The starting design is an antibody Fv that sits across the helices of bacterial large ribosomal subunit protein uL29. Every structure and outcome here comes from computation, not experiment.

Target: MKNYELREMDIAELKLQLQELNRTMFNLRYQKITNRLENNLRIRDVRREIARVNTIITEKTKSVERKA

Starting design: VH: QVQLQQSGSEMARPGASVKLPCKASGDISKVLAYHWVKQRHGHGPEWIGNILPKLDVENYAEKFKNKVTLTVDRSSRTVYMHLSRLTSEDSAVYYCTRLTYSGELDYWGQGTSLTVSS VL: DILMTQTPLSLPVSLGDQASISCRSSQNLLNSDGYNNFEWYLQRPGQSPKLLIYKVSNRASGVPDRFSGSGSGTDFTLKISRVEAEDLGIYYCFQSSRLPDTFGGGTKLEIK

Predicted complex (target, then binder):
Amino acid sequence: MKNYELREMDIAELKLQLQELNRTMFNLRYQKITNRLENNLRIRDVRREIARVNTIITEKTKSVERKA
Amino acid sequence: QVQLQQSGSEMARPGASVKLPCKASGDISKVLAYHWVKQRHGHGPEWIGNILPKLDVENYAEKFKNKVTLTVDRSSRTVYMHLSRLTSEDSAVYYCTRLTYSGELDYWGQGTSLTVSS
Amino acid sequence: DILMTQTPLSLPVSLGDQASISCRSSQNLLNSDGYNNFEWYLQRPGQSPKLLIYKVSNRASGVPDRFSGSGSGTDFTLKISRVEAEDLGIYYCFQSSRLPDTFGGGTKLEIK
């Protein structure tokens, strides 16, 4: 549940998590289109996590740009 | 020190089911994904699927989706692979691995050797 | 599914030779971030696979600099500048850009 834990990761680690989440989301959407998805709440949960990770990447990117 | 602990050997009869454990030595919810790999003797590895414990979401290769179910038990910090309707073709070494924070699968369990025979 | 095709299937060498192993993917592995999630593994007899190279060209911790990876998109190469006895075994390429993850068929590096 922890934005705290995500914020301790560097940008490279967060981008890795985003890559895994994005390809999982693609797979879930494919399952929904083919009527094979049993739990539609999984799409919502993955979408929320993607949003959290993107927010933290943006925060860290702006912080790095100011220090540069 | 082993960070993913698997049982060494498992035996089962054709038609049975088996549940292979992979015990993590850390907070299981901090790992994005746990992966399972099958390797039959004399053959290359095959990716079976993964589970994202934080979200309780699984992905399976098409070949394994009717054979394998991945689950997580947070209280015991253990990921399980359930294999059903076993045949001799399920005899293999099964590895669990986890995605590292640097983006590679370099934390591999030692593997479980499953033997399916009458 | 992305097919990973390795060549050669068997590569006999003498110690000290240069070795080169090729892997081709059936689809472009480039992610939107500009990275190819492509790895090389070595499996010695009786052992689990061991990561050598990740993201095409980055050596994993403890991997000697005689190992180098290169490539992009669909064509990837692993080179060993001077083969040592500990390098013998089966090399597998692996992609995790698209689900399902897939391995190549392997290249056996062996002494002739």

Binder residues are marked HC (heavy chain) or LC (light chain) and numbered sequentially along each chain. Unmarked residues belong to the target.

CDR-H2 supplies much of the contact. HC L55 rests against target D45, V46 and E49, while HC N50 hydrogen-bonds to E20 and HC N59 to T24 and N27. On the light chain, CDR-L1 reaches Q19, and LC S96, LC L99 and LC D101 gather around R23. Each trial is compared with the incumbent, the best design so far.

## Trial 1: HC 55 and LC 37

Would you keep L to G at HC position 55 with N to L at LC position 37? Drop the pair; predicted binding suffers. The variant has no reliable pose. Glycine removes the side chain touching D45, V46 and E49, and leucine cannot reproduce asparagine's hydrogen bond to Q19, so either mutation could be responsible.

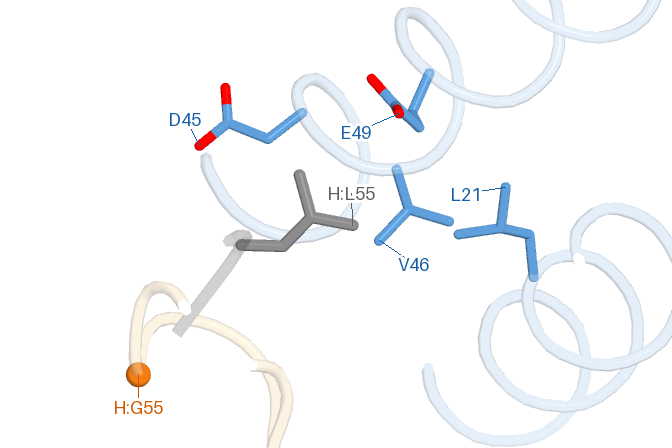
L to G at HC 55, overlaid on the earlier pose, with the old side chain gray, the new residue orange and target L21, D45, V46 and E49 blue. Each close-up shows one of several predicted models, with close polar atoms joined by dashes; the text counts only contacts that most of the models share.

## Trial 2: HC 27

How does D to E at HC position 27 change binding? It boosts predicted binding, making this the incumbent. Neither residue touches the target steadily, and HC E62 loses its salt bridge to R36, so the contacts don't explain the gain.

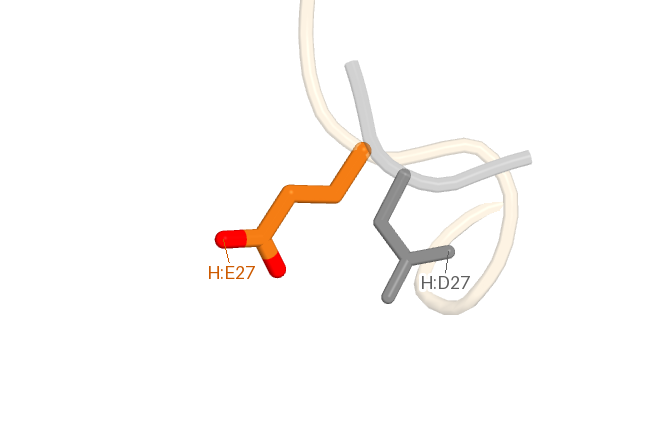
D to E at HC 27, with the old binder overlaid on the new pose and no target residue nearby.

## Trial 3: HC 55, LC 96 and LC 101

Are L to M at HC position 55, S to G at LC position 96 and D to S at LC position 101 worth adopting? No, modelled binding declines. Methionine adds contact with L21, and glycine preserves the backbone hydrogen bond to R23. At LC 101, however, a salt bridge to R23 becomes a neutral hydrogen bond, a plausible cost that this trial cannot isolate.

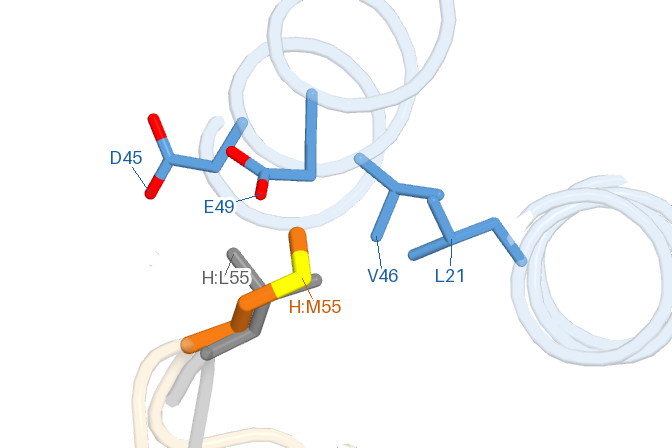
L to M at HC 55, beside target L21, D45, V46 and E49.

## Trial 4: LC 98

Would skipping R to Y at LC position 98 mean missing a better binder? No, it is predicted to bind about the same, so the incumbent stays. Arginine only grazes R23, whereas tyrosine lies against F26. The pose also shifts and HC D56 loses its backbone hydrogen bond to R42, so gains and losses may cancel.

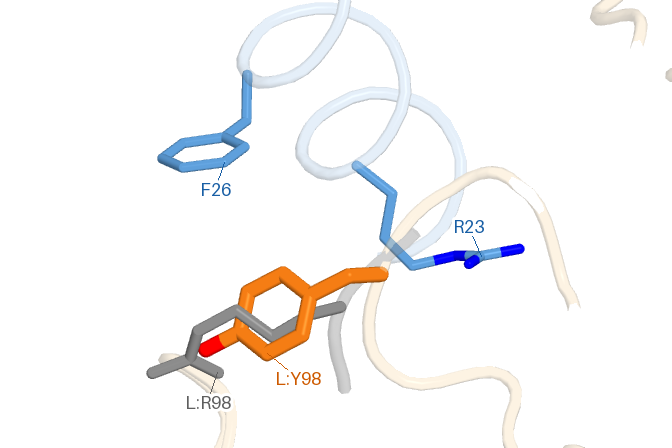
R to Y at LC 98, near target R23 and F26.

## Trial 5: HC 59

Is N to V at HC position 59 worth synthesizing for tighter binding? No, it is expected to bind worse. Asparagine hydrogen-bonds to both T24 and N27, while valine merely rests against N27. This polar patch seems to need a hydrogen-bonding partner.

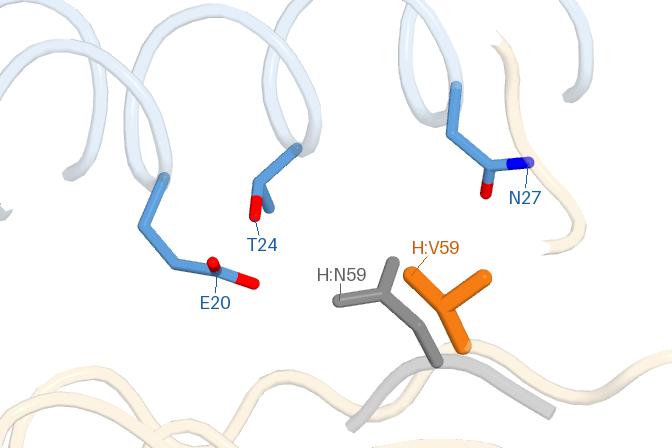
N to V at HC 59, with target E20, T24 and N27.

## Trial 6: HC 50

Does N to V at HC position 50 make a stronger or weaker binder? A far weaker one, by prediction. Asparagine donates a hydrogen bond to E20, which valine's side chain cannot do. A greasy group beside that carboxylate may be costly, though the variant gives no dependable pose to inspect.

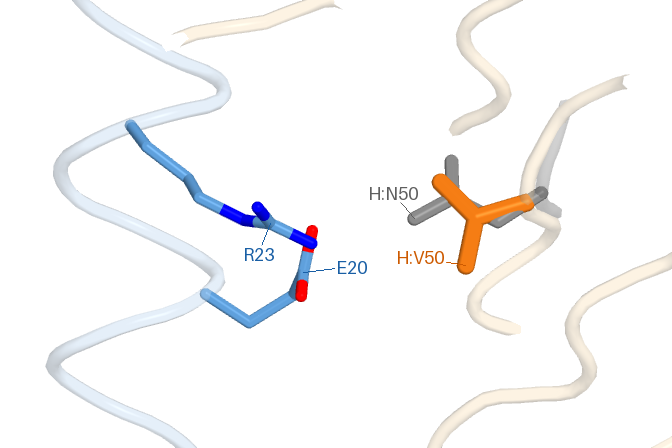
N to V at HC 50, overlaid on the earlier pose beside target E20 and R23.

## Trial 7: HC 101 and LC 97

Would you keep Y to K at HC position 101 with S to R at LC position 97? Keep them; predicted binding improves, and both enter the incumbent. Lysine trades tyrosine's contact with L16 for a salt bridge to D10 and packing against E13, while LC 97 only brushes R23 either way.

A positive charge plausibly suits this acidic patch. But the mutations arrive together and the pose shifts, even breaking the hydrogen bond between HC N50 and E20, so credit is uncertain.

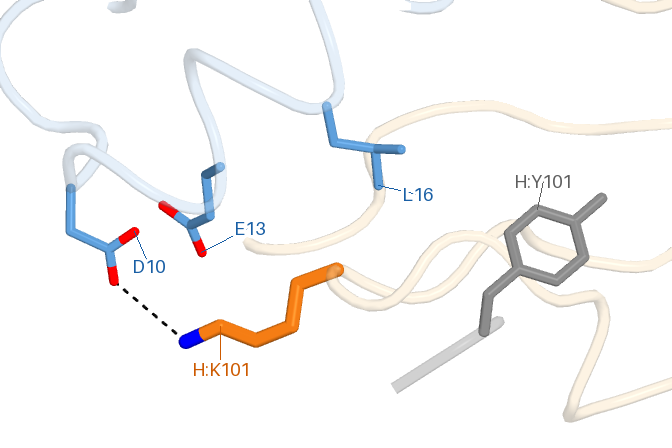
Y to K at HC 101 near target D10, E13 and L16, with the old binder overlaid on the new pose.

## Trial 8: HC 54 and LC 98

What do K to R at HC position 54 and R to Q at LC position 98 do to binding? They leave predicted binding about as it is, and neither is retained. HC 54 exchanges contact with M9 for salt bridges to E5 and E49, a hydrogen bond to the K2 backbone and packing on L6. Possibly offsetting this, it approaches the positive R52, and LC 98 loses its contact with F26.

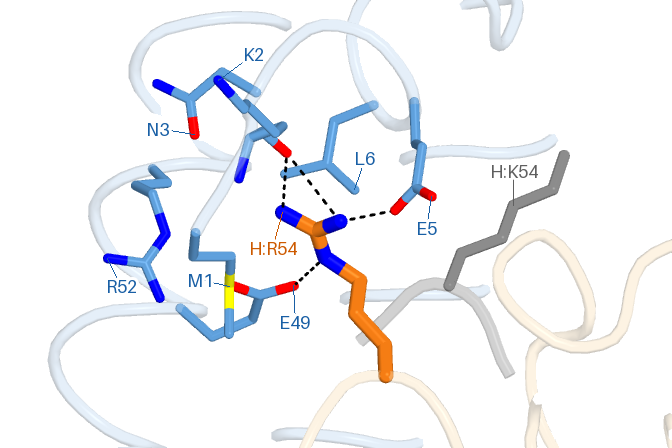
K to R at HC 54, among target K2, E5, L6, E49 and R52.

## Trial 9: HC 54, 55 and 58

Are three HC mutations, K to R at position 54, L to I at position 55 and E to P at position 58, worth adopting? Yes, computed binding improves, and all three carry forward.

Arginine makes the same network as in the previous trial. HC 55 moves from L6, Q17 and L21 to M1, V46 and E49, and proline leans on R42 in place of a backbone hydrogen bond. HC N50 also regains E20. Isoleucine and proline both restrict the backbone and may settle the loop, though no single mutation can claim the gain.

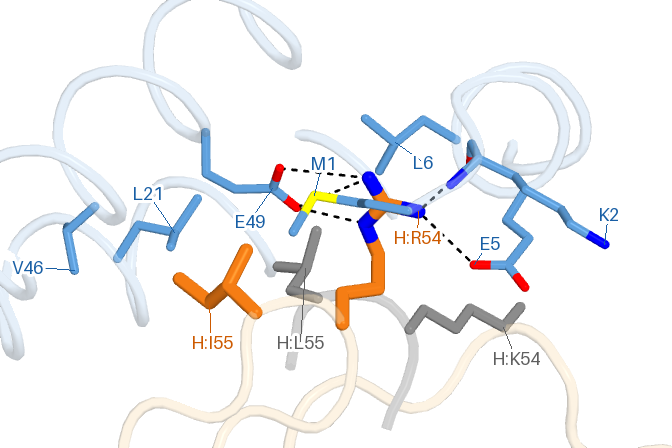
K to R at HC 54 and L to I at HC 55, with target M1, E5, L6, V46 and E49.

## Trial 10: LC 98

If I leave R to Q at LC position 98 off the panel, do I miss a better binder? No, modelled binding is about the same, and arginine stays. Both side chains only skim R23 and F26, suggesting that little depends on this position.

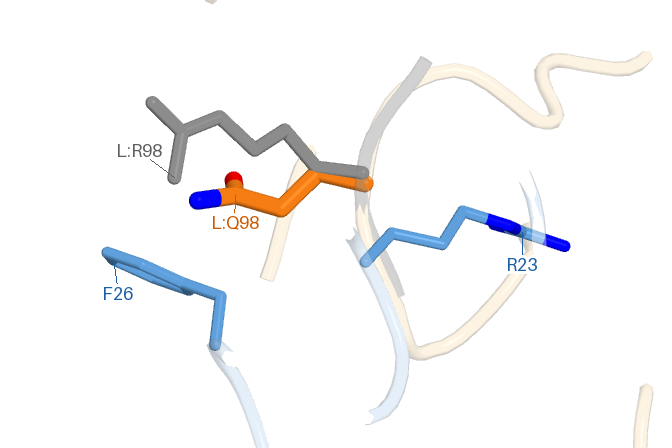
R to Q at LC 98, beside target R23 and F26.

## Trial 11: HC 32

Is L to P at HC position 32 worth making for tighter binding? Likely yes; it is predicted to bind better and becomes the incumbent. Proline keeps leucine's contacts with L16 and Q17 and adds E20, while HC K30 gains a backbone hydrogen bond to Q17. The ring may hold CDR-H1 in a shape that fits the helix.

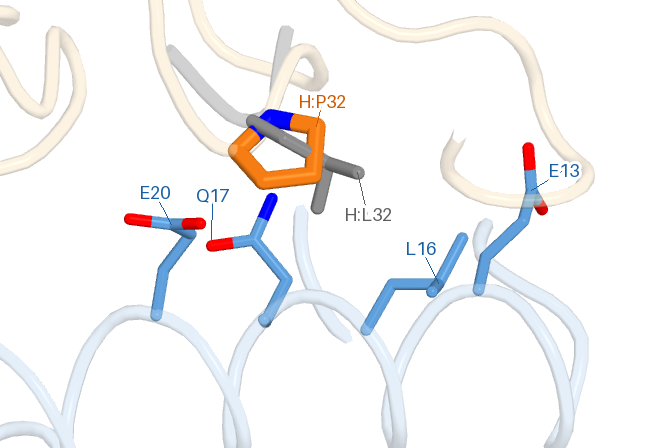
L to P at HC 32, with target E13, L16, Q17 and E20.

## Trial 12: HC 29

Is the variant with S to N at HC position 29 stronger or weaker than the incumbent? Neither; predicted binding is about equal, so serine stays. Asparagine turns a glancing contact with E5 into packing and a hydrogen bond, which may only repay the cost of displacing water.

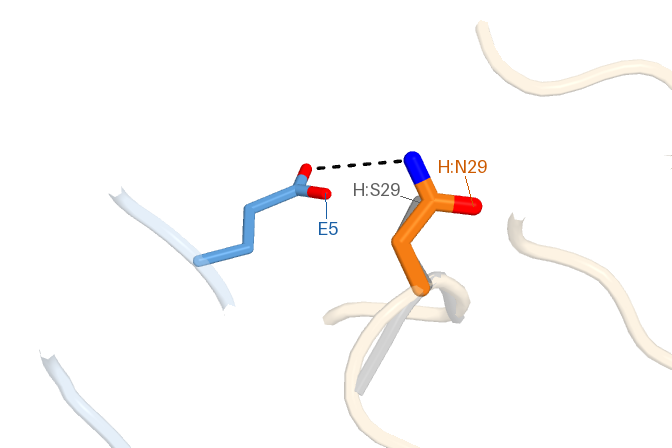
S to N at HC 29, next to target E5.

## Trial 13: HC 35 and LC 99

Would you keep H to Y at HC position 35 with L to E at LC position 99? Drop them; predicted binding suffers badly. Where histidine hardly reaches R23, tyrosine hydrogen-bonds to it and to E20. Glutamate adds a salt bridge to R23 but gives up leucine's contact with N27.

Meanwhile, the hydrogen bonds from HC N59 to T24 and LC S96 to R23 disappear. Extra bulk or charge may disrupt an already well-fitted center.

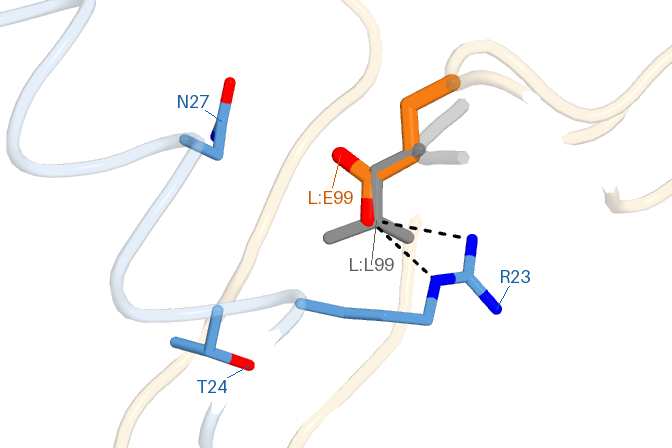
L to E at LC 99, with target R23, T24 and N27.

## Trial 14: HC 52, 55 and 58

How do the HC mutations L to I at position 52, I to L at position 55 and P to D at position 58 change binding? They erode it in the prediction. HC 52 swaps L21 for T24, HC 55 keeps its partners, and aspartate salt-bridges to R42 where proline packed. Elsewhere, HC K30 loses its bond to Q17 and HC V57 its contact with R42. Loop shape may matter more than the added charge pair.

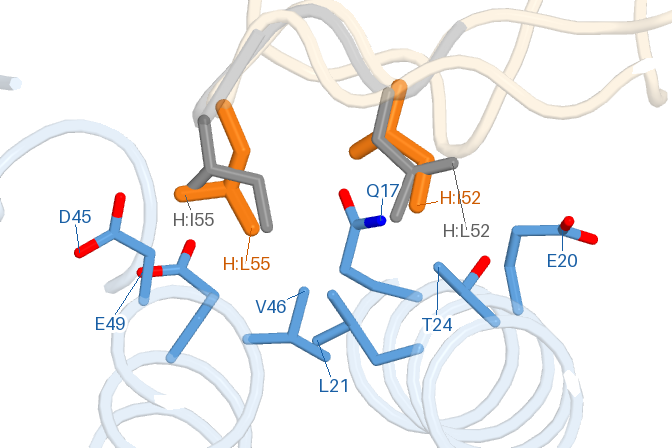
I to L at HC 55 and L to I at HC 52, near target E20, L21, T24, V46 and E49.

## Trial 15: LC 32, 33 and 98

Would passing over the LC mutations S to I at position 32, D to F at position 33 and R to Q at position 98 cost me a better binder? No, computed binding is about the same, and the incumbent stands. Phenylalanine packs against K15 where aspartate only grazed Q19. The other two positions make little or no contact, so all three appear peripheral.

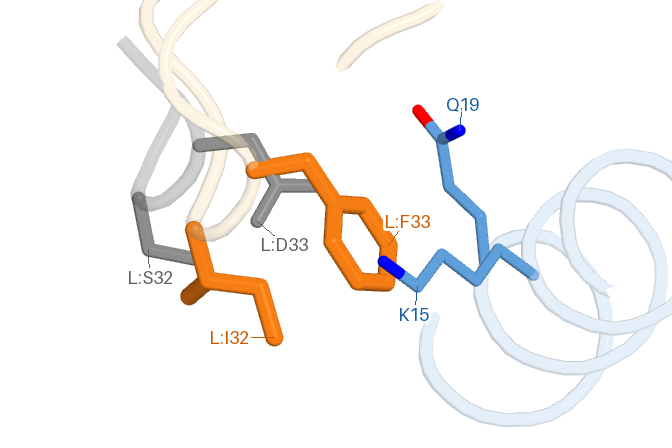
D to F at LC 33 and S to I at LC 32, with target K15 and Q19.

## Trial 16: HC 100, LC 33 and LC 56

Is a variant with T to G at HC position 100, D to F at LC position 33 and V to A at LC position 56 worth synthesizing? Probably not; predicted binding looks unchanged. Phenylalanine again finds K15 without evident benefit. Before and after, HC 100 scarcely meets L16 and LC 56 has no lasting contact.

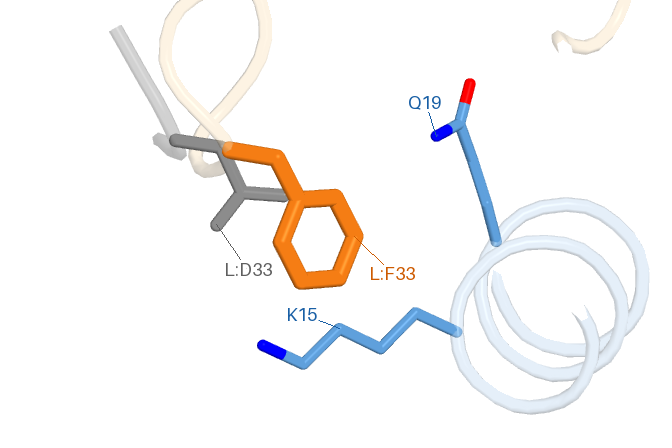
D to F at LC 33, beside target K15 and Q19.

## Trial 17: LC 37, 98 and 99

Do the LC mutations N to S at position 37, R to D at position 98 and L to W at position 99 give a stronger or weaker binder? A weaker one, as modelled. The first two lose only faint contacts with Q19 and R23. Tryptophan keeps N27 but loses leucine's packing against R23, making it the likeliest, though unproven, cause.

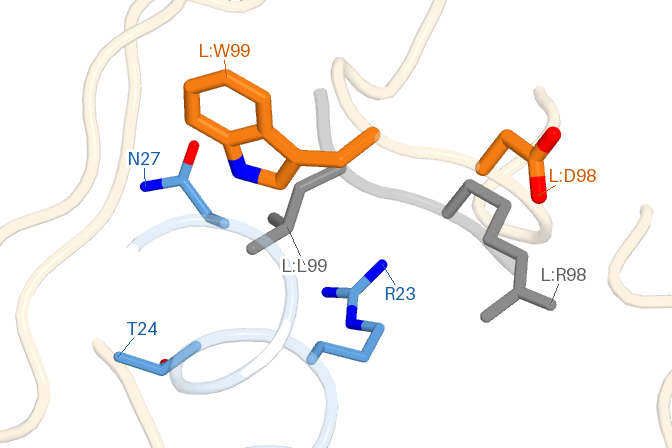
L to W at LC 99 and R to D at LC 98, near target R23, T24 and N27.

## Trial 18: LC 35

Would you keep Y to N at LC position 35? Either way, predicted binding hardly shifts, and tyrosine stays. The shorter asparagine loses the hydrogen bond to Q19, suggesting that this bond contributes little.

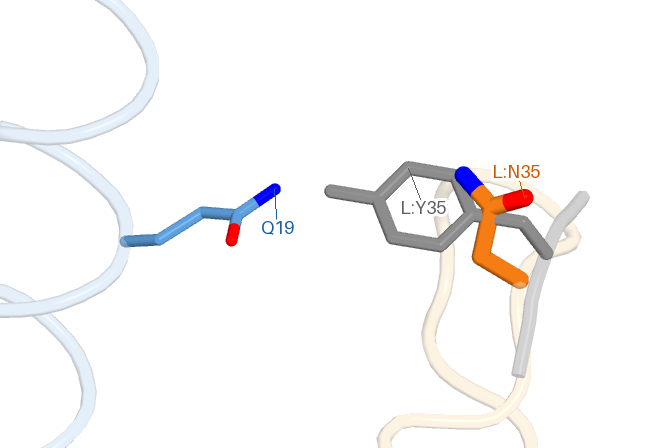
Y to N at LC 35, with target Q19.

## What uL29 wants from a binder

The best design is the one from trial 11, predicted to bind far better than the start: VH: QVQLQQSGSEMARPGASVKLPCKASGEISKVPAYHWVKQRHGHGPEWIGNILPRIDVPNYAEKFKNKVTLTVDRSSRTVYMHLSRLTSEDSAVYYCTRLTKSGELDYWGQGTSLTVSS VL: DILMTQTPLSLPVSLGDQASISCRSSQNLLNSDGYNNFEWYLQRPGQSPKLLIYKVSNRASGVPDRFSGSGSGTDFTLKISRVEAEDLGIYYCFQSRRLPDTFGGGTKLEIK

Its new residues are HC E27, HC P32, HC R54, HC I55, HC P58, HC K101 and LC R97, and its interface is modelled with confidence.

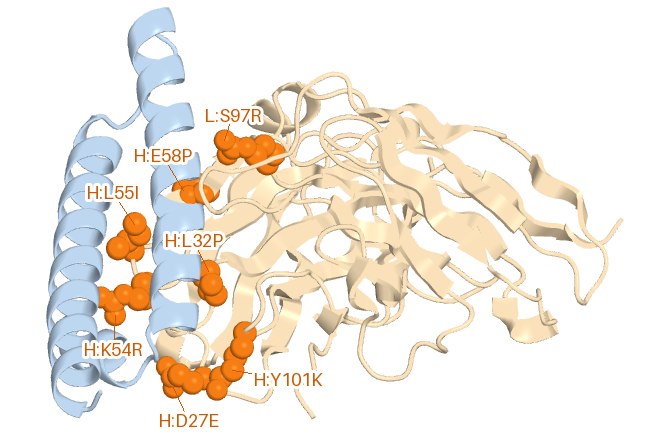
The final complex, with the target pale blue, the binder pale orange and side chains that differ from the start as orange spheres.

The predictions favor small hydrogen-bonding side chains at the center: asparagine at HC 50 for E20 and at HC 59 for T24 and N27. Around R23, they favor leucine at LC 99, aspartate at LC 101 and the backbone bond from LC 96, although that evidence comes from combined mutations.

Along the helices, they favor proline at HC 32 against L16, Q17 and E20. In CDR-H2 they prefer a set: arginine at HC 54 between E5 and E49, isoleucine at HC 55 against V46, and proline at HC 58 against R42. Lysine at HC 101, tested only alongside LC R97, appears to suit the acidic surface near E13, while HC E27 helps for no visible reason.

The predictions argue against valine at either central asparagine and against combinations that add bulk or remove a partner around R23. Extra contacts at the rim, with K15 or F26, bring no predicted reward in these trials, and a new salt bridge seems a poor trade when established hydrogen bonds go with it.